Engineer: The target is a bacterial sulfurtransferase of the TusA family: MSAPDRPGVTRRLDTRGSYCPRPVIDTDKAMRELAAGEVLEVLADDIGVKLDLPAWCRAHRQRLLAVEEEGRLIRVLIMKVGDSP

The starting nanobody is: EVQLVESGGGLVQPGGSLRLSCVGSGRGFSNYAVGWYRQAPGQEPEFLARIYPSGSTLYADSVKGRFTISRDLAKSTVYLQMDYLKPEDTAVYYCNAFNSRTLEEAWGQGTQVTVSS

Folding the sequences together gives this model.
């Protein structure tokens, strides 16, 4: 088993190796494909993601559940909210 | 559409300072996060710093403590103050603007910084 899945995660998006704004653009695309209540896990190693994804969540009124760091790995959990403003 | 113009690059001796400017034009520039990147020949682009509409800032570890990003909203300008410059800082410096809501992105043309005696 290579990497354990988190409970409650619907989809995992791996953006490691890419730079801002690519992780944010890919997150937006993935989130558009989710239904309300579903959770996206974003994996990144671009330090900018720590502020970029919270900013994206605010702008799109999606629910940021977590921003976690382990070494260079950044893991962001975002829950899809059904209505956009 | 937002357009960006960098200026302030040039030749500076080791230990010196430079201030780069990124002037944004176009509607809604204040809603963009603006960042600085650099690229030396034969190397991958390197993120340096970003300032967000909220005023929050982010720095790469490689430049923390030496570089400072700031924003003057009235002048539609983002600055990168670079202190204690080293030959390793030699590169073309680019500013980038990104709007998290619209996903619109713009890049400047770049400005050369050369640190050499």
């Amino acid at each position: 088993m290579s990497a354990p899945d988190r409970p409650g995660v619907t989809r995992r998006l791996d953006t490691r190796g890419s730079y801002c704004p690519r992780p944010v653009i890919d997150t937006d695309k993935a989130m558009r494909e989710l239904a309300a209540g579903e959770v996206l896990e974003v994996l990144a190693d671009d330090i900018g993601v720590k502020l970029d994804l919270p900013a994206w969540c605010r702008a799109h009124r999606q629910r940021l559940l977590a921003v976690e760091e382990e070494g260079r790995l950044i893991r962001v959990l975002i829950m899809k909210v059904g209505d956009s403003p | 559409e937002v357009q960006l113009v960098e200026s302030g690059g040039g030749l500076v001796q080791p230990g010196g300072s430079l201030r780069l400017s990124c002037v944004g034009s176009g509607r809604g520039f204040s809603n963009y996060a603006v960042g600085w990147y650099r690229q030396a020949p034969g190397q991958e682009p390197e993120f340096l710093a970003r300032i967000y509409p909220s005023g929050s800032t982010l720095y790469a570890d490689s430049v923390k403590g030496r570089f400072t990003i700031s924003r003057d909203l009235a002048k539609s300008t983002v600055y990168l103050q670079m202190d204690y410059l080293k030959p390793e800082d030699t590169a073309v410096y680019y500013c980038n603007a990104f709007n998290s809501r619209t996903l619109e992105e713009a890049w400047g043309q770049g400005t050369q910084v050369t640190v050499s005696s």

Analyst: All structures and outcomes here are computed predictions, with no binding measurements behind them.

Engineer: Numbering each chain sequentially, binder Y52 touches target L51 and hydrogen-bonds to D52, R101's backbone bonds to target H60, and L103 meets target D28. Is Y52H with R101Y and L103H an upgrade?

Analyst: No, a predicted downgrade. The mutant has no reliable pose, and no single mutation can be blamed.

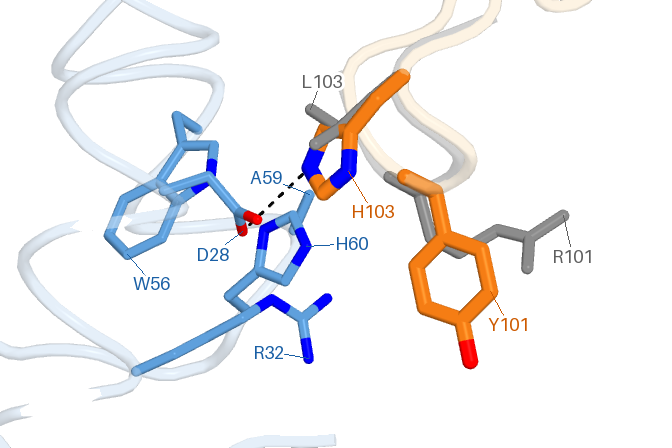
L103H and R101Y near target D28, W56 and H60, with old side chains gray, new ones orange and target residues blue. Only one of the repeated predictions is pictured each time, with dashes for its possible hydrogen bonds; the text counts only contacts that most of the models share.

Engineer: Binder F98 lies against target P21, V24 and I25, and S100's backbone bonds to target H60. With F98Y, S100D and L103A, would predicted binding suffer?

Analyst: Yes, severely, and no clear pose emerges. Added polarity and lost hydrophobic surface might both contribute.

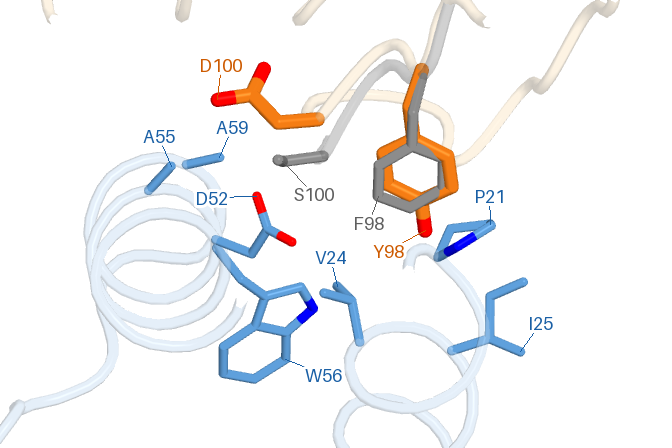
F98Y and S100D overlaid on the baseline pose, near target P21, V24 and W56.

Engineer: Binder T57 only grazes target L51. Is T57L with Y52H and L103I an improvement over the baseline?

Analyst: No, it is predicted to be on par, so the baseline stays. H52 keeps target L51 but loses D52, L57 still grazes L51, and I103 meets target D28. The mutations may be individually mild or offset each other.

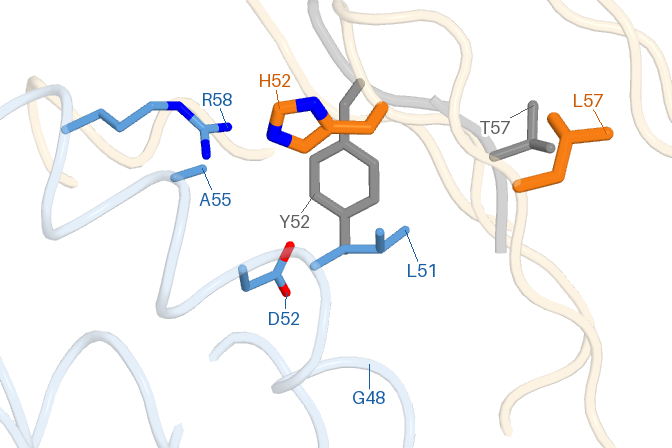
Y52H and T57L near target L51 and D52.

Engineer: Binder S56 brushes target L51, while L58 rests on target I47 and G48. Would S56K, L58I and L103A make a stronger or weaker binder?

Analyst: Weaker, by prediction. Its placement is uncertain, so contacts cannot explain why.

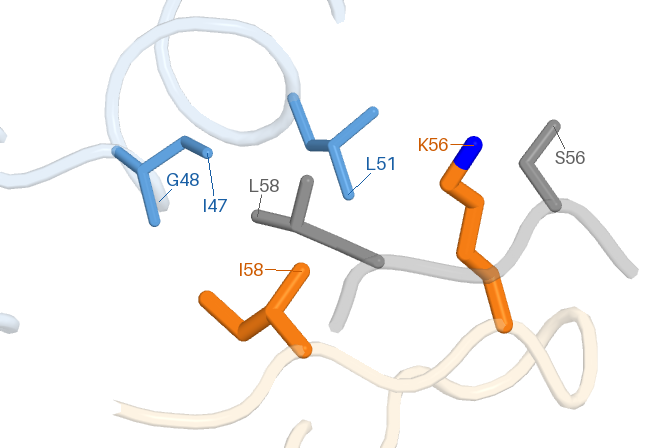
L58I and S56K near target I47, G48 and L51.

Engineer: Y52R, F98D and S100Q replace binder residues touching target D52, V24 and H60, respectively. Is it correct that this mutant outperforms the baseline?

Analyst: Incorrect; it is predicted to underperform badly, with no dependable pose. A charge against nonpolar target P21 and V24 is one possible cause.

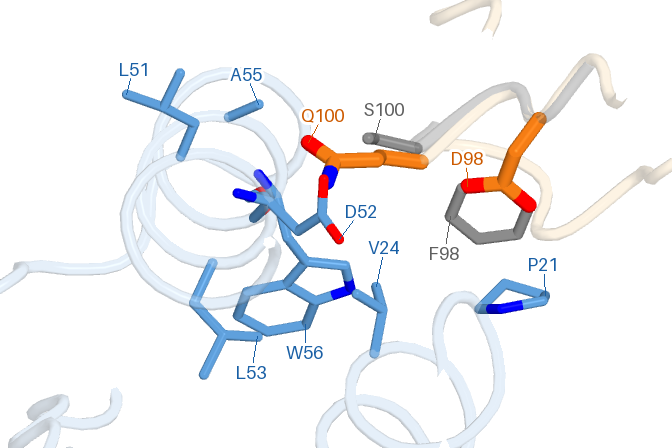
S100Q and F98D overlaid on the baseline pose, near target P21, V24 and W56.

Engineer: Binder R50 touches target C20 and forms a salt bridge with D52. Is R50W with L58N and R101Q an upgrade?

Analyst: No, a computed downgrade, without a settled pose. Tryptophan cannot form that bridge, though the other mutations may matter too.

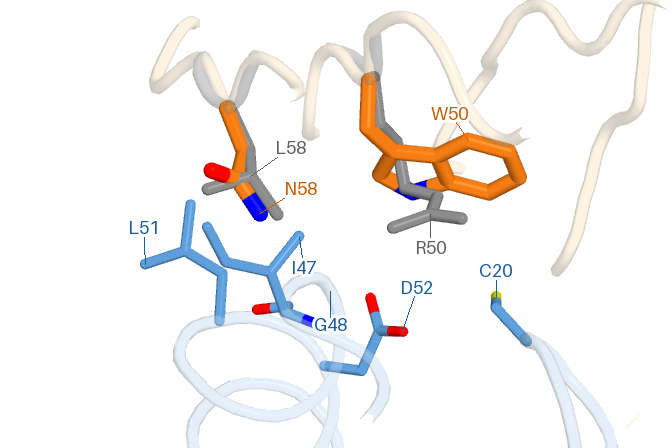
L58N and R50W overlaid on the baseline pose, near target C20, I47 and D52.

Engineer: Y52S, L58I and S100K alter the binder where it meets target D52, I47 and H60. Would modelled binding suffer?

Analyst: Yes, it would. No trustworthy pose results; losing the tyrosine ring or crowding position 100 could be responsible.

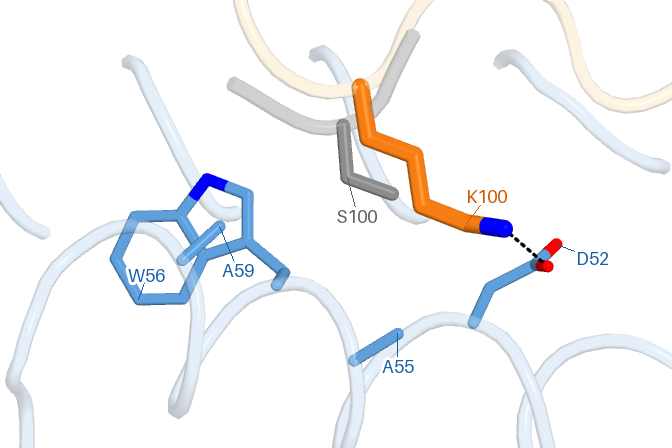
S100K near target D52, A55, W56 and A59.

Engineer: Binder E105, in CDR3, sits against target P21. Is E105D an improvement?

Analyst: Yes, a large predicted improvement, and it becomes the baseline. D105 still touches P21. In the framework, Y37 trades its hydrogen bond to target C20's backbone for packing and a hydrogen bond with D46, while F47 gains target G48. The shorter side chain may let the framework seat better.

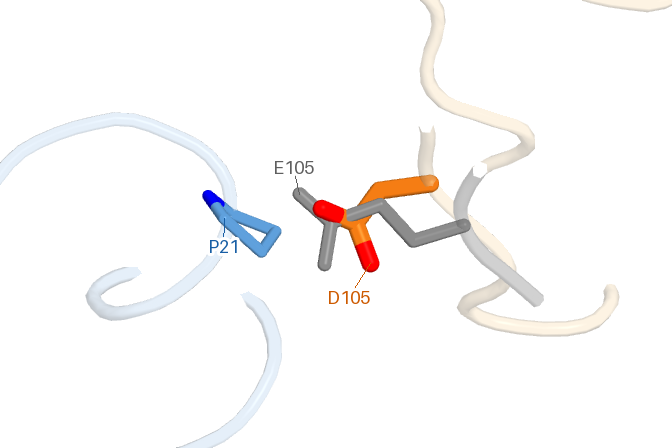
E105D beside target P21.

Engineer: Binder F98 now contacts target C20, P21 and V24. Would F98I bind more strongly or more weakly?

Analyst: Much more weakly, the prediction says, with no reliable pose. Isoleucine branches next to the backbone, which may fit this nonpolar patch poorly.

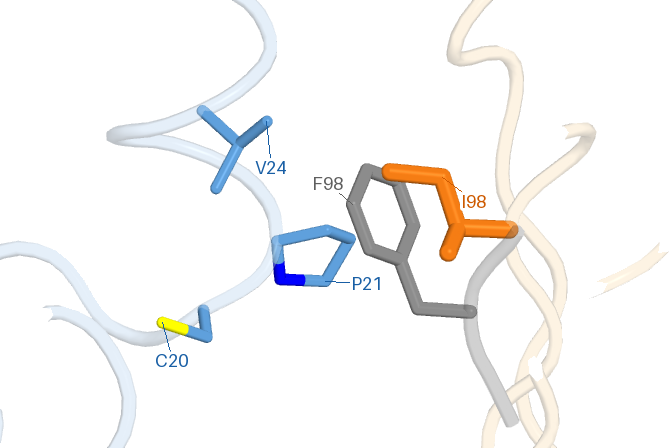
F98I near target C20, P21 and V24.

Engineer: Binder S100 nestles against target A55 and W56, its backbone bonded to H60. Is it correct that S100T outperforms the baseline?

Analyst: Incorrect; it is expected to fall far short. The backbone bond survives, but the packing goes, as does some framework packing on target D46 and G48. Even one extra methyl group seems to crowd this spot.

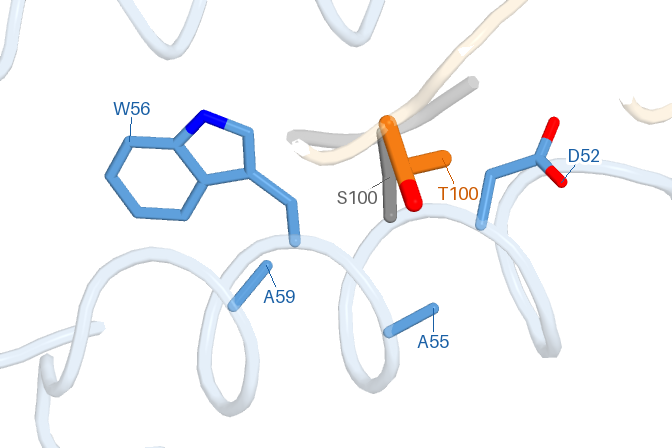
S100T near target A55 and W56.

Engineer: Binder D105 touches target P21. Is D105P an upgrade?

Analyst: No, a steep predicted downgrade. Proline keeps P21, and binder N96, F98 and L103 gain contacts with target C20, D52 and V24, respectively. However, Y37 loses target C20 and S100 loses target W56. Proline's rigidity may reshape the loop unfavorably.

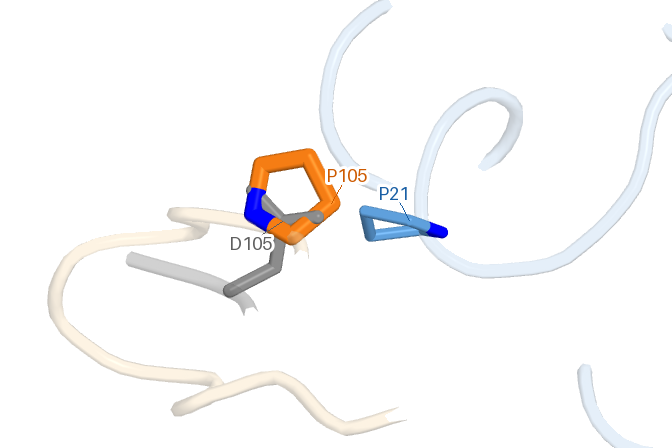
D105P beside target P21.

Engineer: Binder L58 covers target I47, G48 and L51. If L58M were made with F98L and S100W, would predicted binding suffer?

Analyst: Yes, greatly. M58 keeps those partners, L98 loses target C20, and W100 spreads over target V24, D52, A55 and W56. Binder E44 gains a hydrogen bond to target Y19, but the backbone bonds to target H60 vanish. Bulky tryptophan may displace CDR3, though its effect is not isolated.

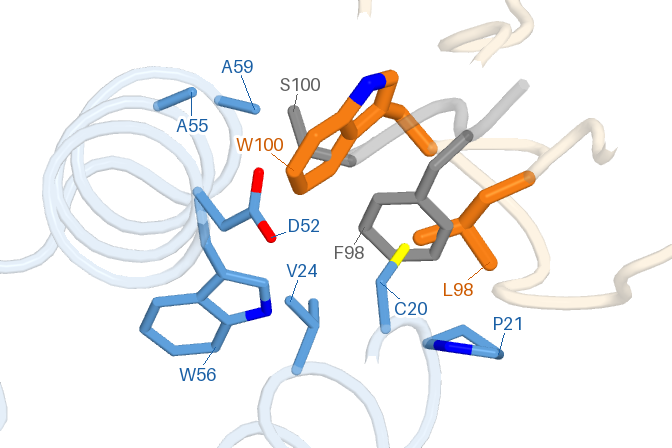
S100W and F98L near target V24, A55 and W56.

Engineer: Binder L103 leans on target D28. Is L103V an improvement?

Analyst: No, a big step backward in the prediction. Valine keeps D28 and adds target I25, but binder Y37 loses packing on target D46, F47 leaves target G48, and Y52 loses its bond to G48's backbone. The shorter side chain perhaps tilts the binder.

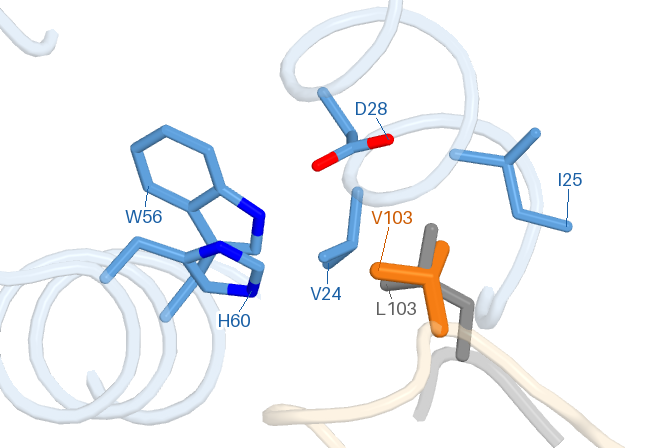
L103V near target I25 and D28.

Engineer: Binder Y52 hydrogen-bonds to target G48 and D52, and R101 to target A59 and H60. Would Y52F, R101N and L103P give a stronger or weaker binder?

Analyst: Far weaker as modelled, with no clear placement. Removing tyrosine's hydroxyl and constraining CDR3 with proline are both plausible causes.

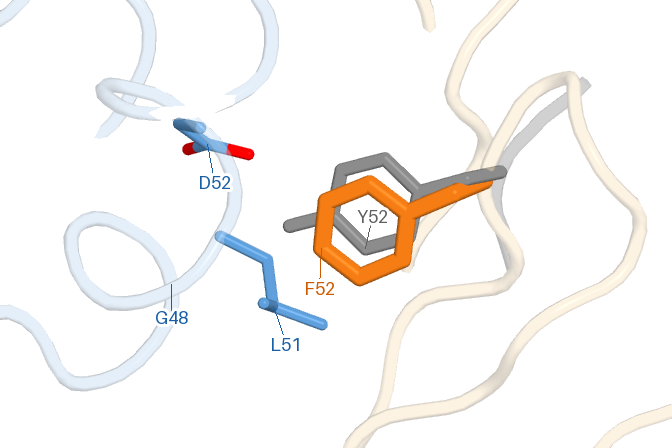
Y52F overlaid on the baseline pose, near target G48, L51 and D52.

Engineer: Binder S56 has no steady partner, F98 covers target C20, P21 and V24, and R101 holds target A59 and H60. Is it correct that S56T with F98L and R101G outperforms the baseline?

Analyst: Correct; it is predicted to do better, and all three mutations carry forward. T56 brushes target L51, L98 keeps target C20 and V24, and G101 retains the bond to H60, which needs no side chain. These contacts do not explain the gain or single out a mutation.

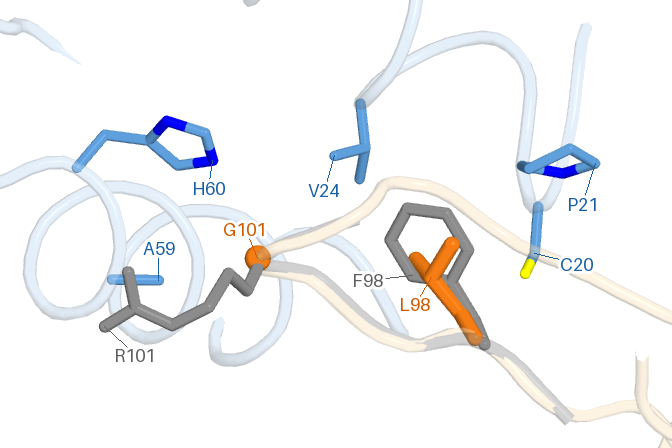
F98L and R101G near target C20, V24, A59 and H60.

Engineer: Binder L58 still covers target I47, G48 and L51. Is L58D an upgrade?

Analyst: No, a predicted downgrade. Aspartate keeps only L51, and binder Y37 loses target Y19. A short, charged group probably suits this hydrophobic surface poorly.

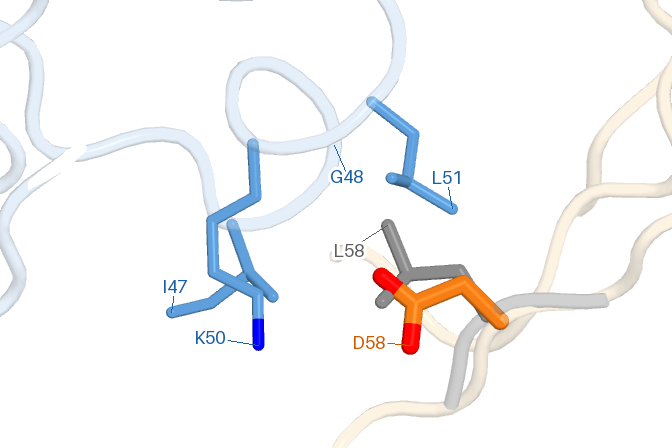
L58D near target I47, G48 and L51.

Engineer: Binder R50 lies against target C20 and pairs with D52's charge. With R50Y, would computed binding suffer?

Analyst: Yes, sharply, and the pose becomes uncertain. Neutral tyrosine cannot replace the salt bridge, which is the likely reason.

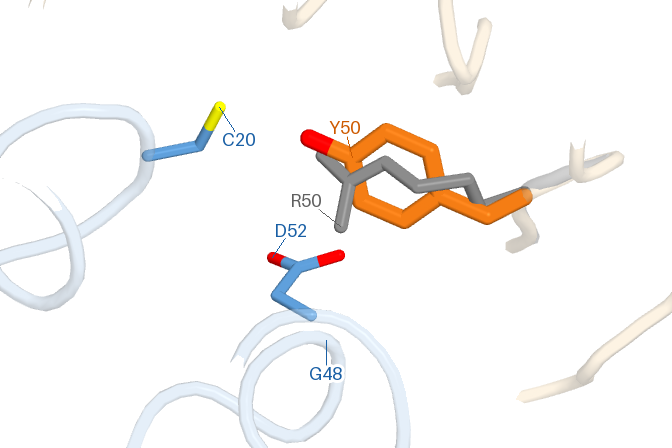
R50Y overlaid on the baseline pose, near target C20, G48 and D52.

Engineer: L58F puts a ring where binder leucine meets target I47, G48 and L51. Is that an improvement?

Analyst: No, a major predicted step backward. Phenylalanine keeps those contacts and reaches target K50, but binder N96 loses target C20. Its bulk may shift the rest of the interface.

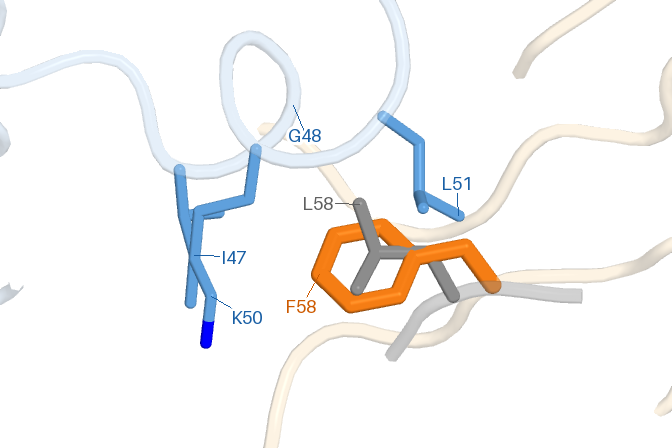
L58F near target I47, G48, K50 and L51.

Engineer: Which design is best overall?

Analyst: The one carrying S56T, F98L, R101G and E105D, predicted to be far better than the start, with a confidently modelled interface: EVQLVESGGGLVQPGGSLRLSCVGSGRGFSNYAVGWYRQAPGQEPEFLARIYPSGTTLYADSVKGRFTISRDLAKSTVYLQMDYLKPEDTAVYYCNALNSGTLEDAWGQGTQVTVSS

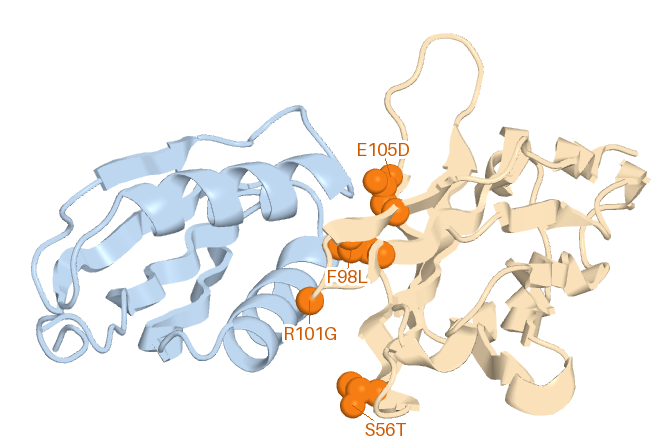
The final complex, with the target pale blue, the binder pale orange and mutated side chains as orange spheres.

Engineer: What does this target want from a binder?

Analyst: In CDR2, the predictions favor R50 for its salt bridge to target D52, Y52 for hydrogen bonds to target G48 and D52, and medium-sized, nonpolar L58 over target I47, G48 and L51. Framework Y37, P45, F47 and W107 together cover target Y19, C20 and D46 through G48.

In CDR3, they favor leucine or phenylalanine at 98 against target C20 and V24, a small serine at 100, leucine's reach at 103 toward target D28, and aspartate at 105 beside target P21. Positions 100 and 101 hold target H60 through their backbones, so glycine can serve at 101.

They disfavor losing the arginine at 50, an acid or aromatic ring at 58, isoleucine at 98, added bulk at 100, a shorter side chain at 103 and proline at 105. Extra local contacts need not help when others are lost across the interface.